Engineer: A methionine on one of the target's strands stands out in this site, with several antibody side chains gathered around it. The target is a DUF1344 domain-containing protein from Rhodospirillales, possibly just one domain, and the binder is an antibody Fv.

Target: MKKLITALSVFAFLGFAGAAHAAEASGRIAMADPGTSTLTLEDGTTFEVVEGVPLDGLAPGTEVTVSYEEQDGKNVATSIAPAQ

Starting Fv: VH: DVQLQESGPSLVKPSQTLSLTCSVTGDSISNGSWSWIRKFPGNRLEYMGYVTDRGYTGYNPSLKSRISITRDTSKNQYYLDLNSVTTEDTATYYCANFSLEYWGQGTLVTVSA VL: DIVLTQSPATLSVTPGNSVSLSCRASQSVSDNLHWYQQKSHESPRLLIKYASELLSGIPSRFSGSGSGTDFTLSINSVETEDFGMYFCQQFYYQPFTFGGGTKLEIK

Backbone model:
Amino acid sequence: MKKLITALSVFAFLGFAGAAHAAEASGRIAMADPGTSTLTLEDGTTFEVVEGVPLDGLAPGTEVTVSYEEQDGKNVATSIAPAQ
Amino acid sequence: DVQLQESGPSLVKPSQTLSLTCSVTGDSISNGSWSWIRKFPGNRLEYMGYVTDRGYTGYNPSLKSRISITRDTSKNQYYLDLNSVTTEDTATYYCANFSLEYWGQGTLVTVSA
Amino acid sequence: DIVLTQSPATLSVTPGNSVSLSCRASQSVSDNLHWYQQKSHESPRLLIKYASELLSGIPSRFSGSGSGTDFTLSINSVETEDFGMYFCQQFYYQPFTFGGGTKLEIK
């Protein structure tokens, strides 16, 4: 199980064009819902998954790292990878 | 320490809407996802549905046309509405967090004419 | 829907003896199978998550094993406070489902 120190290093970079805040979160998948294009981790954190990021094959219980941007009160996942 | 408490009527007439409130203390409901479960007479448990930390919902297909789960983050409460109830909806209703680690005490709702 | 079949429906045991409770899934749920205890007039209490991960505060006489379709909850040296209902539950496929329960009672 990896320790998570990812969000703080990315969050401090506020001058990025487009005003997006890039971050990472890790955890077990509790649910992936293709009908709403959302992914929820066990801690209850939900991401909207952008078009083109596949949800197929992401089984509940799988440890993942989610790369995301916070936009307009939404956590928008741009990639989802198995945690190693 | 997250705590959950159900409240609402204990008796509902057939064809009416059953409405329950879950009051959450110890954390903001915006920081988690939340569930409703019910237990029928005879010890059968049914997962009813959830609302996520971003307000998305998912419902058990057996209830999909009748169930609605909503929340009010300013009151730190989330709600169950179950329409068109029958006596078969008589059960103890529980609110719980998404992983079902923290549960309310449960509230018995009887549906009877 | 995933059907979880628990057996036996009732298990009578003398305190101090060990027991095993069975949960069988109608199709594989990997290790996404969880165990709950419920005593009379109480809410369910999560004992074990992901087949074998014992929650903090649960006595070590409880253990879980299995994966796929066949799962077992074991209680080593049953104590009087252990009597009650036990349910298995899966989070692998929606709708999420519970087993029908096993009643653990004093012999």

What holds them together?

Analyst: The structures and binding effects are all calculated, and only experiments could confirm them. Numbering runs sequentially along each chain. That methionine, Met31, touches VH Tyr50, VH Phe98 and VL Gln94. The VH loops also meet the target strand around Gly44 and Thr46, while VL faces the target's Arg28, Glu42 and Pro60.

Engineer: What happens with VH asparagine 31 to glutamate and VH serine 33 to leucine?

Analyst: The pair is predicted to impair binding. In CDR-H1, Ser33 hydrogen-bonds to the backbone of target Gly44, while Asn31 grazes target Asp43. The mutant has no reliable placement. Leucine may crowd the strand, or glutamate may repel Asp43.

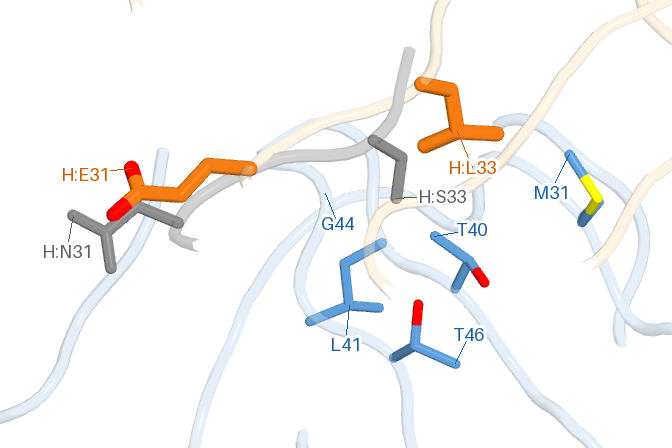
VH serine 33 to leucine and asparagine 31 to glutamate near target Gly44 and Thr46, with old side chains gray, new ones orange and target residues blue. The close-ups each come from a single predicted structure, whose polar contacts are dashed; a bond that most other predictions lack is treated as absent in the text.

Engineer: And VH arginine 54 to histidine with VL tyrosine 50 to glutamate?

Analyst: This mutant is predicted to bind worse, and its position is uncertain. VH Arg54 only brushes the target, but VL Tyr50, in CDR-L2, lies against Arg28, Glu42 and Gly61 and hydrogen-bonds to Glu42. Replacing that ring with an acid beside Glu42 is a plausible cause.

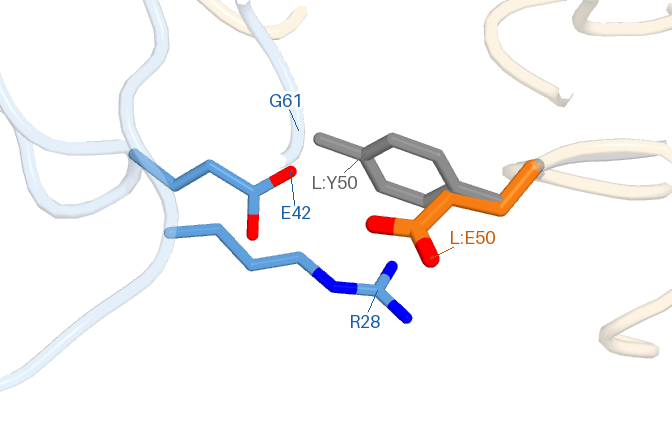
VL tyrosine 50 to glutamate, overlaid on the earlier pose, beside target Arg28, Glu42 and Gly61.

Engineer: How about VH arginine 54 to glycine and glycine 58 to asparagine?

Analyst: The calculation disfavors them and finds no convincing complex. In CDR-H2, Arg54 lightly touches target Thr46, Gly73 and Asn75, and Gly58 has no lasting contact. That explains little, though moving a glycine could alter the loop's shape.

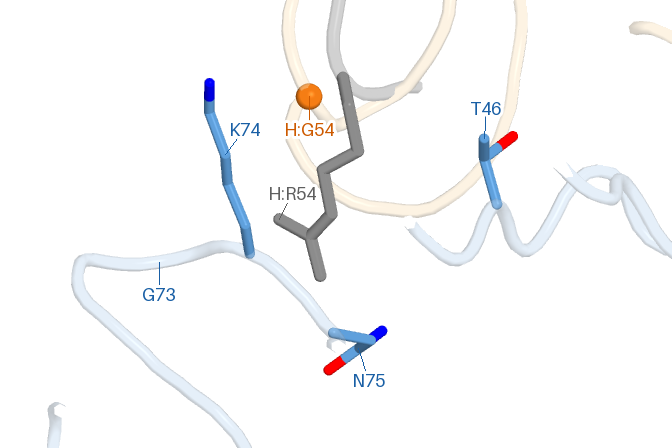
VH arginine 54 to glycine near target Thr46, Gly73, Lys74 and Asn75.

Engineer: VH serine 30 to leucine?

Analyst: Predicted binding is about the same. Neither side chain consistently reaches the target from this part of CDR-H1, so the added hydrophobic surface apparently has nothing to cover. The starting design remains the running best.

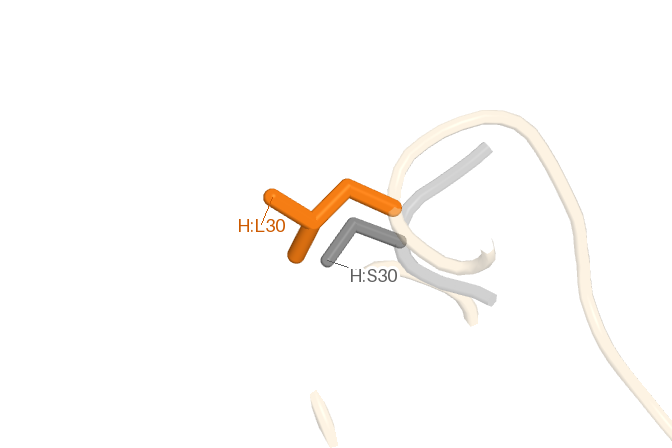
VH serine 30 to leucine, with no target residue close enough to draw.

Engineer: What does VL tyrosine 50 to valine do alone?

Analyst: It is predicted to impair binding, leaving no dependable pose. Valine is short and branched, so it probably cannot span target Arg28 and Glu42 as the ring does, and it has no hydroxyl to offer.

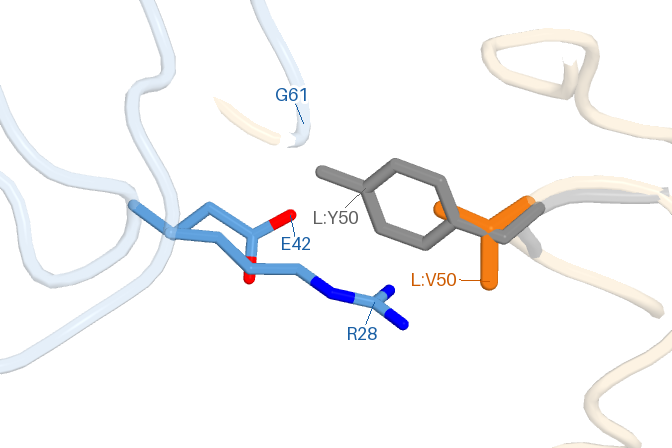
VL tyrosine 50 to valine, overlaid on the earlier pose, beside target Arg28, Glu42 and Gly61.

Engineer: Take VH serine 33 to asparagine with VL tyrosine 50 to glutamine.

Analyst: That mutant is predicted to bind worse, again without a trustworthy placement. Both amides can hydrogen-bond, but asparagine may be too large against target Gly44, and glutamine lacks a ring to lay against Arg28. Either could be responsible.

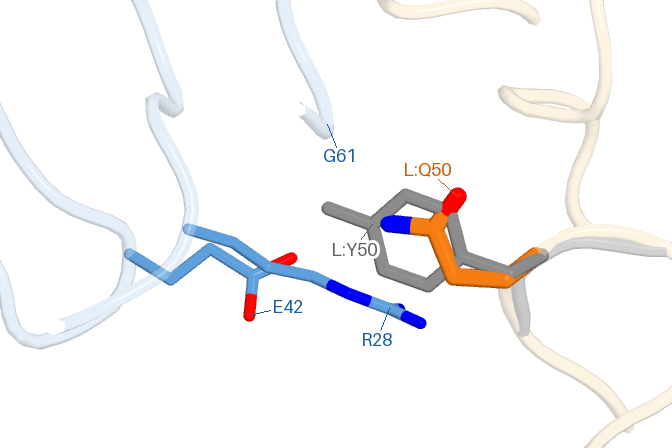
VL tyrosine 50 to glutamine, overlaid on the earlier pose, beside target Arg28, Glu42 and Gly61.

Engineer: What about VH aspartate 53 to glutamine and VL phenylalanine 91 to lysine?

Analyst: They are predicted to improve binding, and the mutant becomes the running best. In CDR-H2, Gln53 keeps aspartate's hydrogen bond to the target Thr46 backbone but gives up its other contacts with Thr45 and Thr46. Neighboring VH Arg54 now meets Thr46 and Lys74 and forms a salt bridge with Glu48. In CDR-L3, Lys91 grazes Ala30 and Pro60 as phenylalanine does, and also Glu42. A more positive binder may suit these target glutamates, though neither mutation can be credited alone.

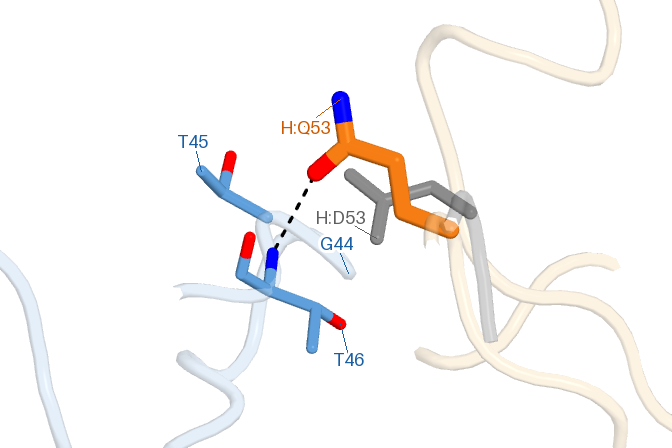
VH aspartate 53 to glutamine beside target Gly44, Thr45 and Thr46.

Engineer: From there, VH asparagine 31 to valine with VH serine 33 to alanine?

Analyst: The calculation strongly disfavors the pair, and no clear pose emerges. Asn31 has no stable contact in the running best, while Ser33 hydrogen-bonds to target Thr46 and the Gly44 backbone. Alanine has no hydroxyl for that, but the valine could matter too.

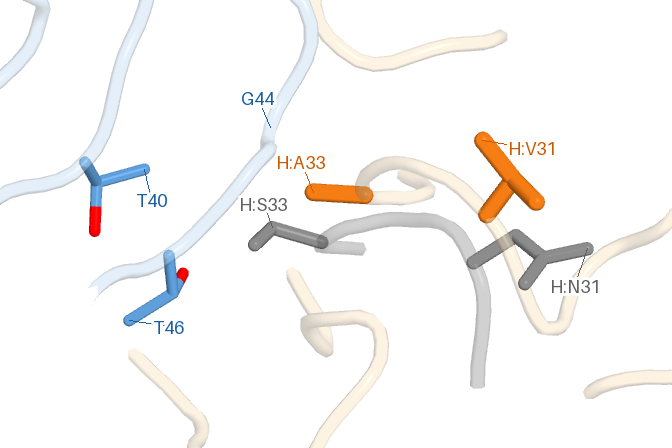
VH serine 33 to alanine and asparagine 31 to valine near target Thr40, Gly44 and Thr46.

Engineer: And VH serine 33 to alanine with VL asparagine 32 to valine?

Analyst: This combination is predicted to bind better and is the new running best. Ala33 stays against target Gly44 without serine's hydrogen bonds, so smallness seems to matter more than the hydroxyl. In CDR-L1, Val32 skims Pro60 and Gly61 just as asparagine does, and may suit proline's nonpolar ring. VH Phe98 loses touch with Thr40, and VL Tyr50 with Gly61, so the contacts do not readily explain the gain.

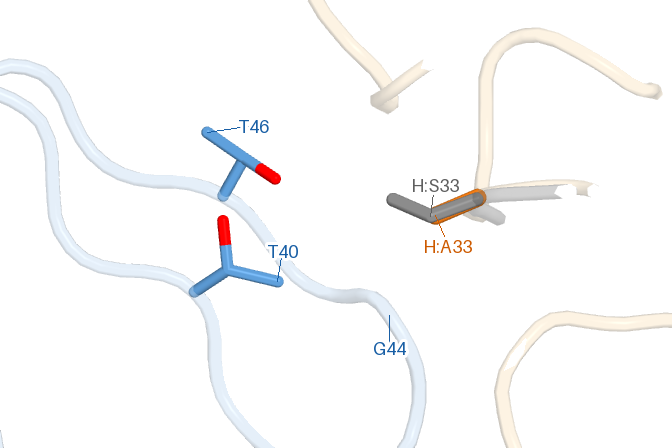
VH serine 33 to alanine near target Thr40, Gly44 and Thr46.

Engineer: What if VH tyrosine 50 to valine accompanies VL tyrosine 50 to phenylalanine?

Analyst: The prediction hardly moves, so neither is kept. VH Val50 still touches target Met31, which gains contact with VL Gln94 and Phe96. VL Phe50 loses the hydrogen bond to Glu42 but still rests against it and Arg28. That suggests the ring matters more than its hydroxyl.

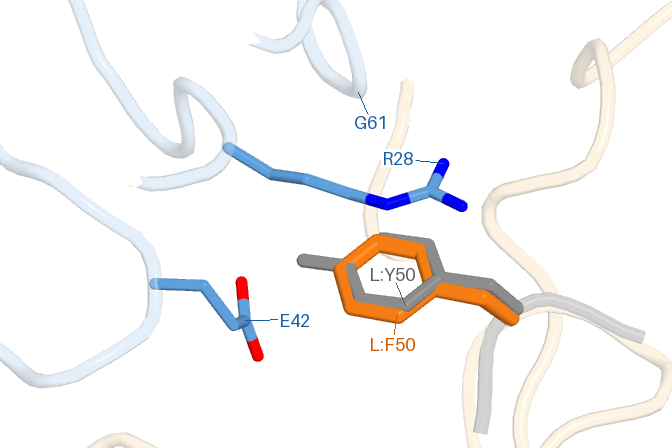
VL tyrosine 50 to phenylalanine beside target Arg28, Glu42 and Gly61.

Engineer: VH glycine 32 to phenylalanine with VH phenylalanine 98 to alanine?

Analyst: Binding is predicted to be much worse, with no credible pose. Phe98, in CDR-H3, covers target Ala30, Met31, Glu42 and Gly44, and alanine would probably leave a gap. A ring at position 32, where glycine just reaches Gly44, might also fit poorly.

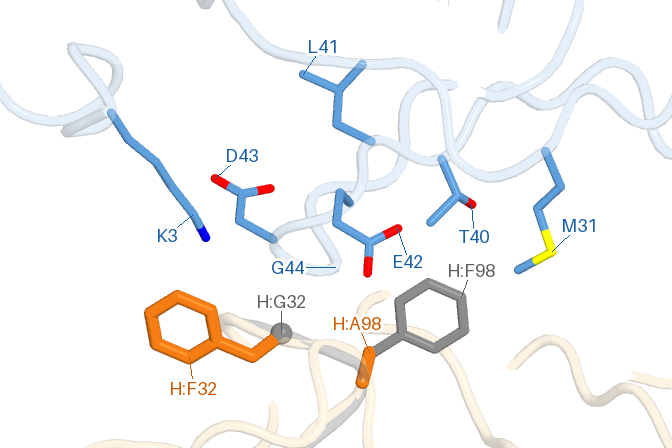
VH phenylalanine 98 to alanine and glycine 32 to phenylalanine, overlaid on the earlier pose, near target Met31, Thr40, Glu42 and Gly44.

Engineer: How does VH glycine 32 to lysine fare?

Analyst: The calculation favors it, making it the running best. Lys32 settles against target Gly44. VH Asn31 now hydrogen-bonds through its backbone to Thr46, including that residue's backbone, and also bonds to the Gly73 backbone. In exchange, VH Ala33 loses its packing against Gly44, Gln53 its bond to the Thr46 backbone, and Arg54 its contact with Lys74. Lysine seems to reseat CDR-H1 so that its main chain pairs with the target strand.

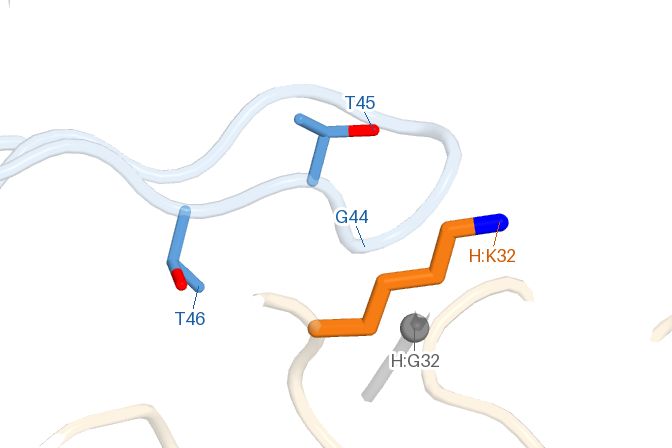
VH glycine 32 to lysine beside target Gly44, Thr45 and Thr46.

Engineer: Now VH asparagine 31 to valine by itself?

Analyst: Predicted binding is essentially unchanged, and Asn31 stays. Valine keeps the backbone bonds to target Thr46, loses the bond to Gly73 and touches Lys74 as well as Asn75. VH Gln53 gains a bond to the Asn75 backbone. Main-chain pairing probably explains the tolerance. Since both mutations of the earlier valine and alanine pair are accepted in other settings, their effects seem to depend on context.

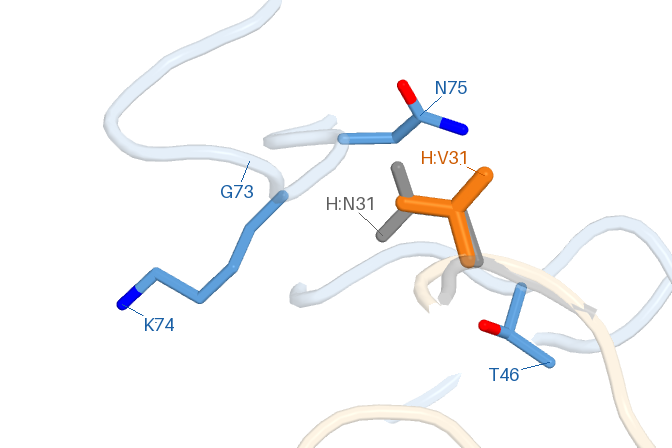
VH asparagine 31 to valine near target Thr46, Gly73, Lys74 and Asn75.

Engineer: VL valine 32 to isoleucine with VL phenylalanine 96 to isoleucine?

Analyst: Together they are predicted to impair binding severely. Position 32 shifts from target Pro60 to Gly61, and position 96, in CDR-L3, loses its hold on Met31. VH Gln53 also trades a hydrogen bond with Thr46 for one with the Asn75 backbone. Both replacements are hydrophobic, so shape and reach are the likely problems.

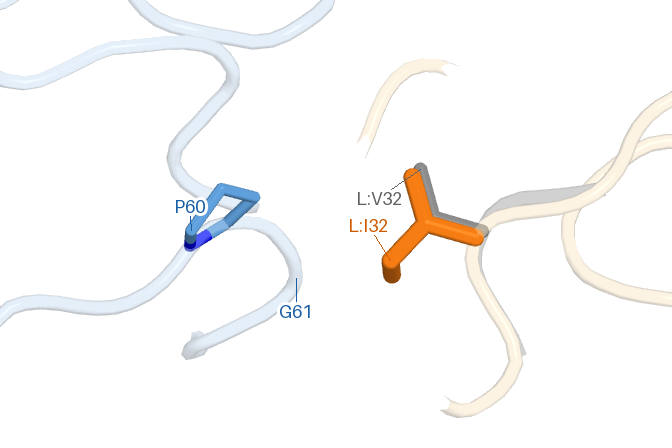
VL valine 32 to isoleucine beside target Pro60 and Gly61.

Engineer: What about VL tyrosine 50 to glutamine on its own?

Analyst: It is strongly disfavored by the calculation. Glutamine still touches target Arg28 but loses both packing and hydrogen bonding with Glu42. VL His34 bonds to Glu42 instead, and VH Gln53 loses its bond to Thr46. With phenylalanine tolerated and valine and glutamate disfavored, this position appears to need an aromatic ring.

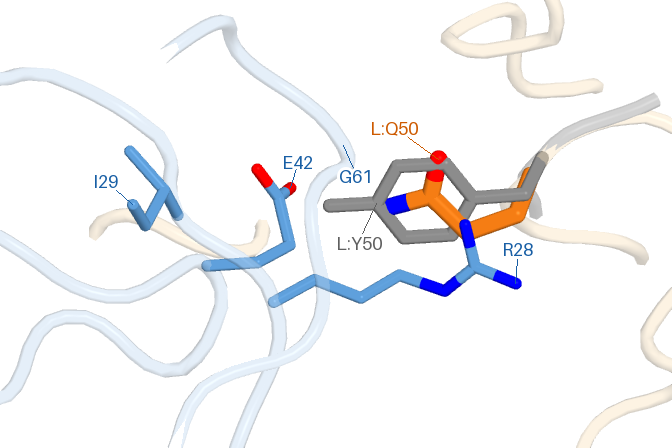
VL tyrosine 50 to glutamine near target Arg28, Ile29, Glu42 and Gly61.

Engineer: VH serine 99 to tryptophan and VL tyrosine 92 to leucine?

Analyst: The mutant is predicted to bind far worse and cannot be placed reliably. Ser99, in CDR-H3, sits at the fringe of target Glu42, where tryptophan may not fit. Leucine also removes the CDR-L3 ring lying against Pro60, so the cause is unresolved.

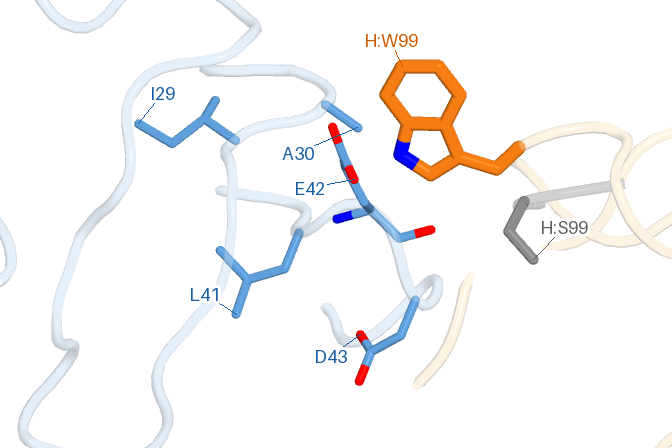
VH serine 99 to tryptophan near target Ala30, Leu41, Glu42 and Asp43.

Engineer: And VH serine 99 to asparagine with VL valine 32 to phenylalanine?

Analyst: Predicted binding is greatly impaired, and the pose is undetermined. Both mutations add bulk, at VH position 99 near target Glu42 and at VL position 32 against Pro60. Crowding at either spot would be consistent with the other enlargements there, though none is tested alone.

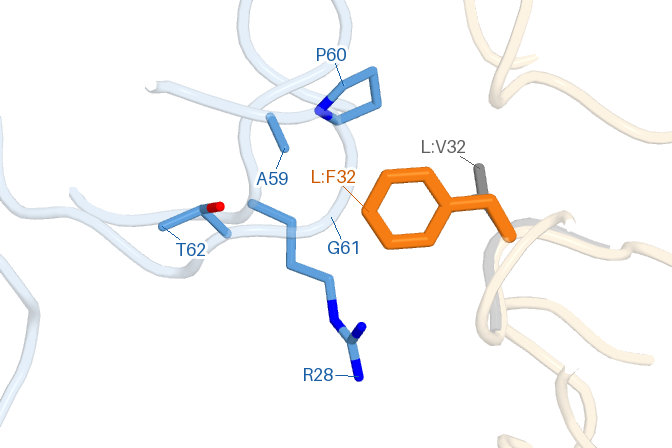
VL valine 32 to phenylalanine, overlaid on the earlier pose, near target Arg28, Pro60 and Gly61.

Engineer: What of VH tyrosine 56 to tryptophan with VH phenylalanine 98 to valine?

Analyst: These are predicted to bind worse. Trp56, in CDR-H2, keeps tyrosine's contacts with target Thr36 and Thr38. Val98 retains Met31 but no longer reaches Ala30, Thr40 or Gly44, making that lost coverage the likelier cause.

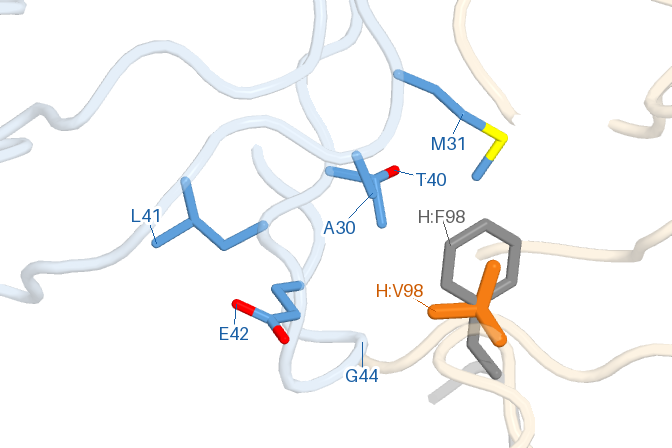
VH phenylalanine 98 to valine near target Ala30, Met31, Thr40 and Gly44.

Engineer: Which design comes out best overall?

Analyst: The one carrying VH Lys32, Ala33 and Gln53 with VL Val32 and Lys91. It is predicted to bind far better than the start, with a confidently modelled interface.

Final Fv: VH: DVQLQESGPSLVKPSQTLSLTCSVTGDSISNKAWSWIRKFPGNRLEYMGYVTQRGYTGYNPSLKSRISITRDTSKNQYYLDLNSVTTEDTATYYCANFSLEYWGQGTLVTVSA VL: DIVLTQSPATLSVTPGNSVSLSCRASQSVSDVLHWYQQKSHESPRLLIKYASELLSGIPSRFSGSGSGTDFTLSINSVETEDFGMYFCQQKYYQPFTFGGGTKLEIK

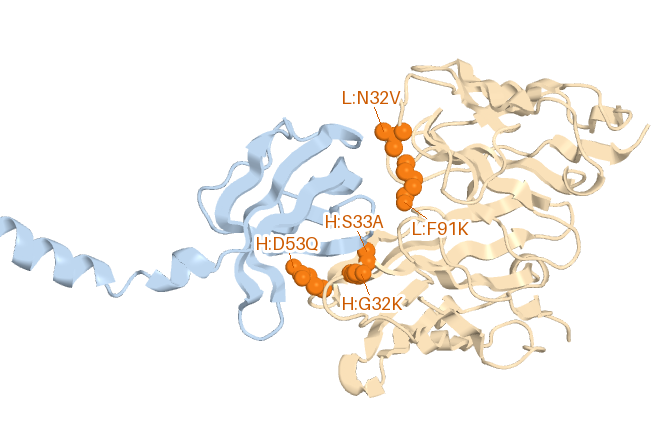
The whole final complex, with the target pale blue, the binder pale orange and side chains that differ from the start as orange spheres.

Engineer: So what does this target want from a binder?

Analyst: The predictions favor hydrophobic cover around target Met31, from rings at VH 98 and VL 96, with more latitude at VH 50. They favor an aromatic at VL 50 across Arg28 and Glu42, while VL Asp31 and Glu53 form salt bridges with Arg28. Along target Gly44 and Thr46, they favor CDR-H1 backbone pairing, with lysine at VH 32 and a small residue at VH 33. In CDR-H2, neutral Gln53 hydrogen-bonds to Thr46 and the Phe47 backbone, Arg54 pairs with Glu48, and Tyr56 covers Thr36 and Thr38. VL Val32 and Tyr92 flank Pro60.

The calculations argue against removing the rings at VL 50 and VH 98. More tentatively, since the evidence comes from paired mutations, they discourage losing VH Arg54 or the rings at VL 92 and 96, and adding bulk at VH 33, VH 99 or VL 32.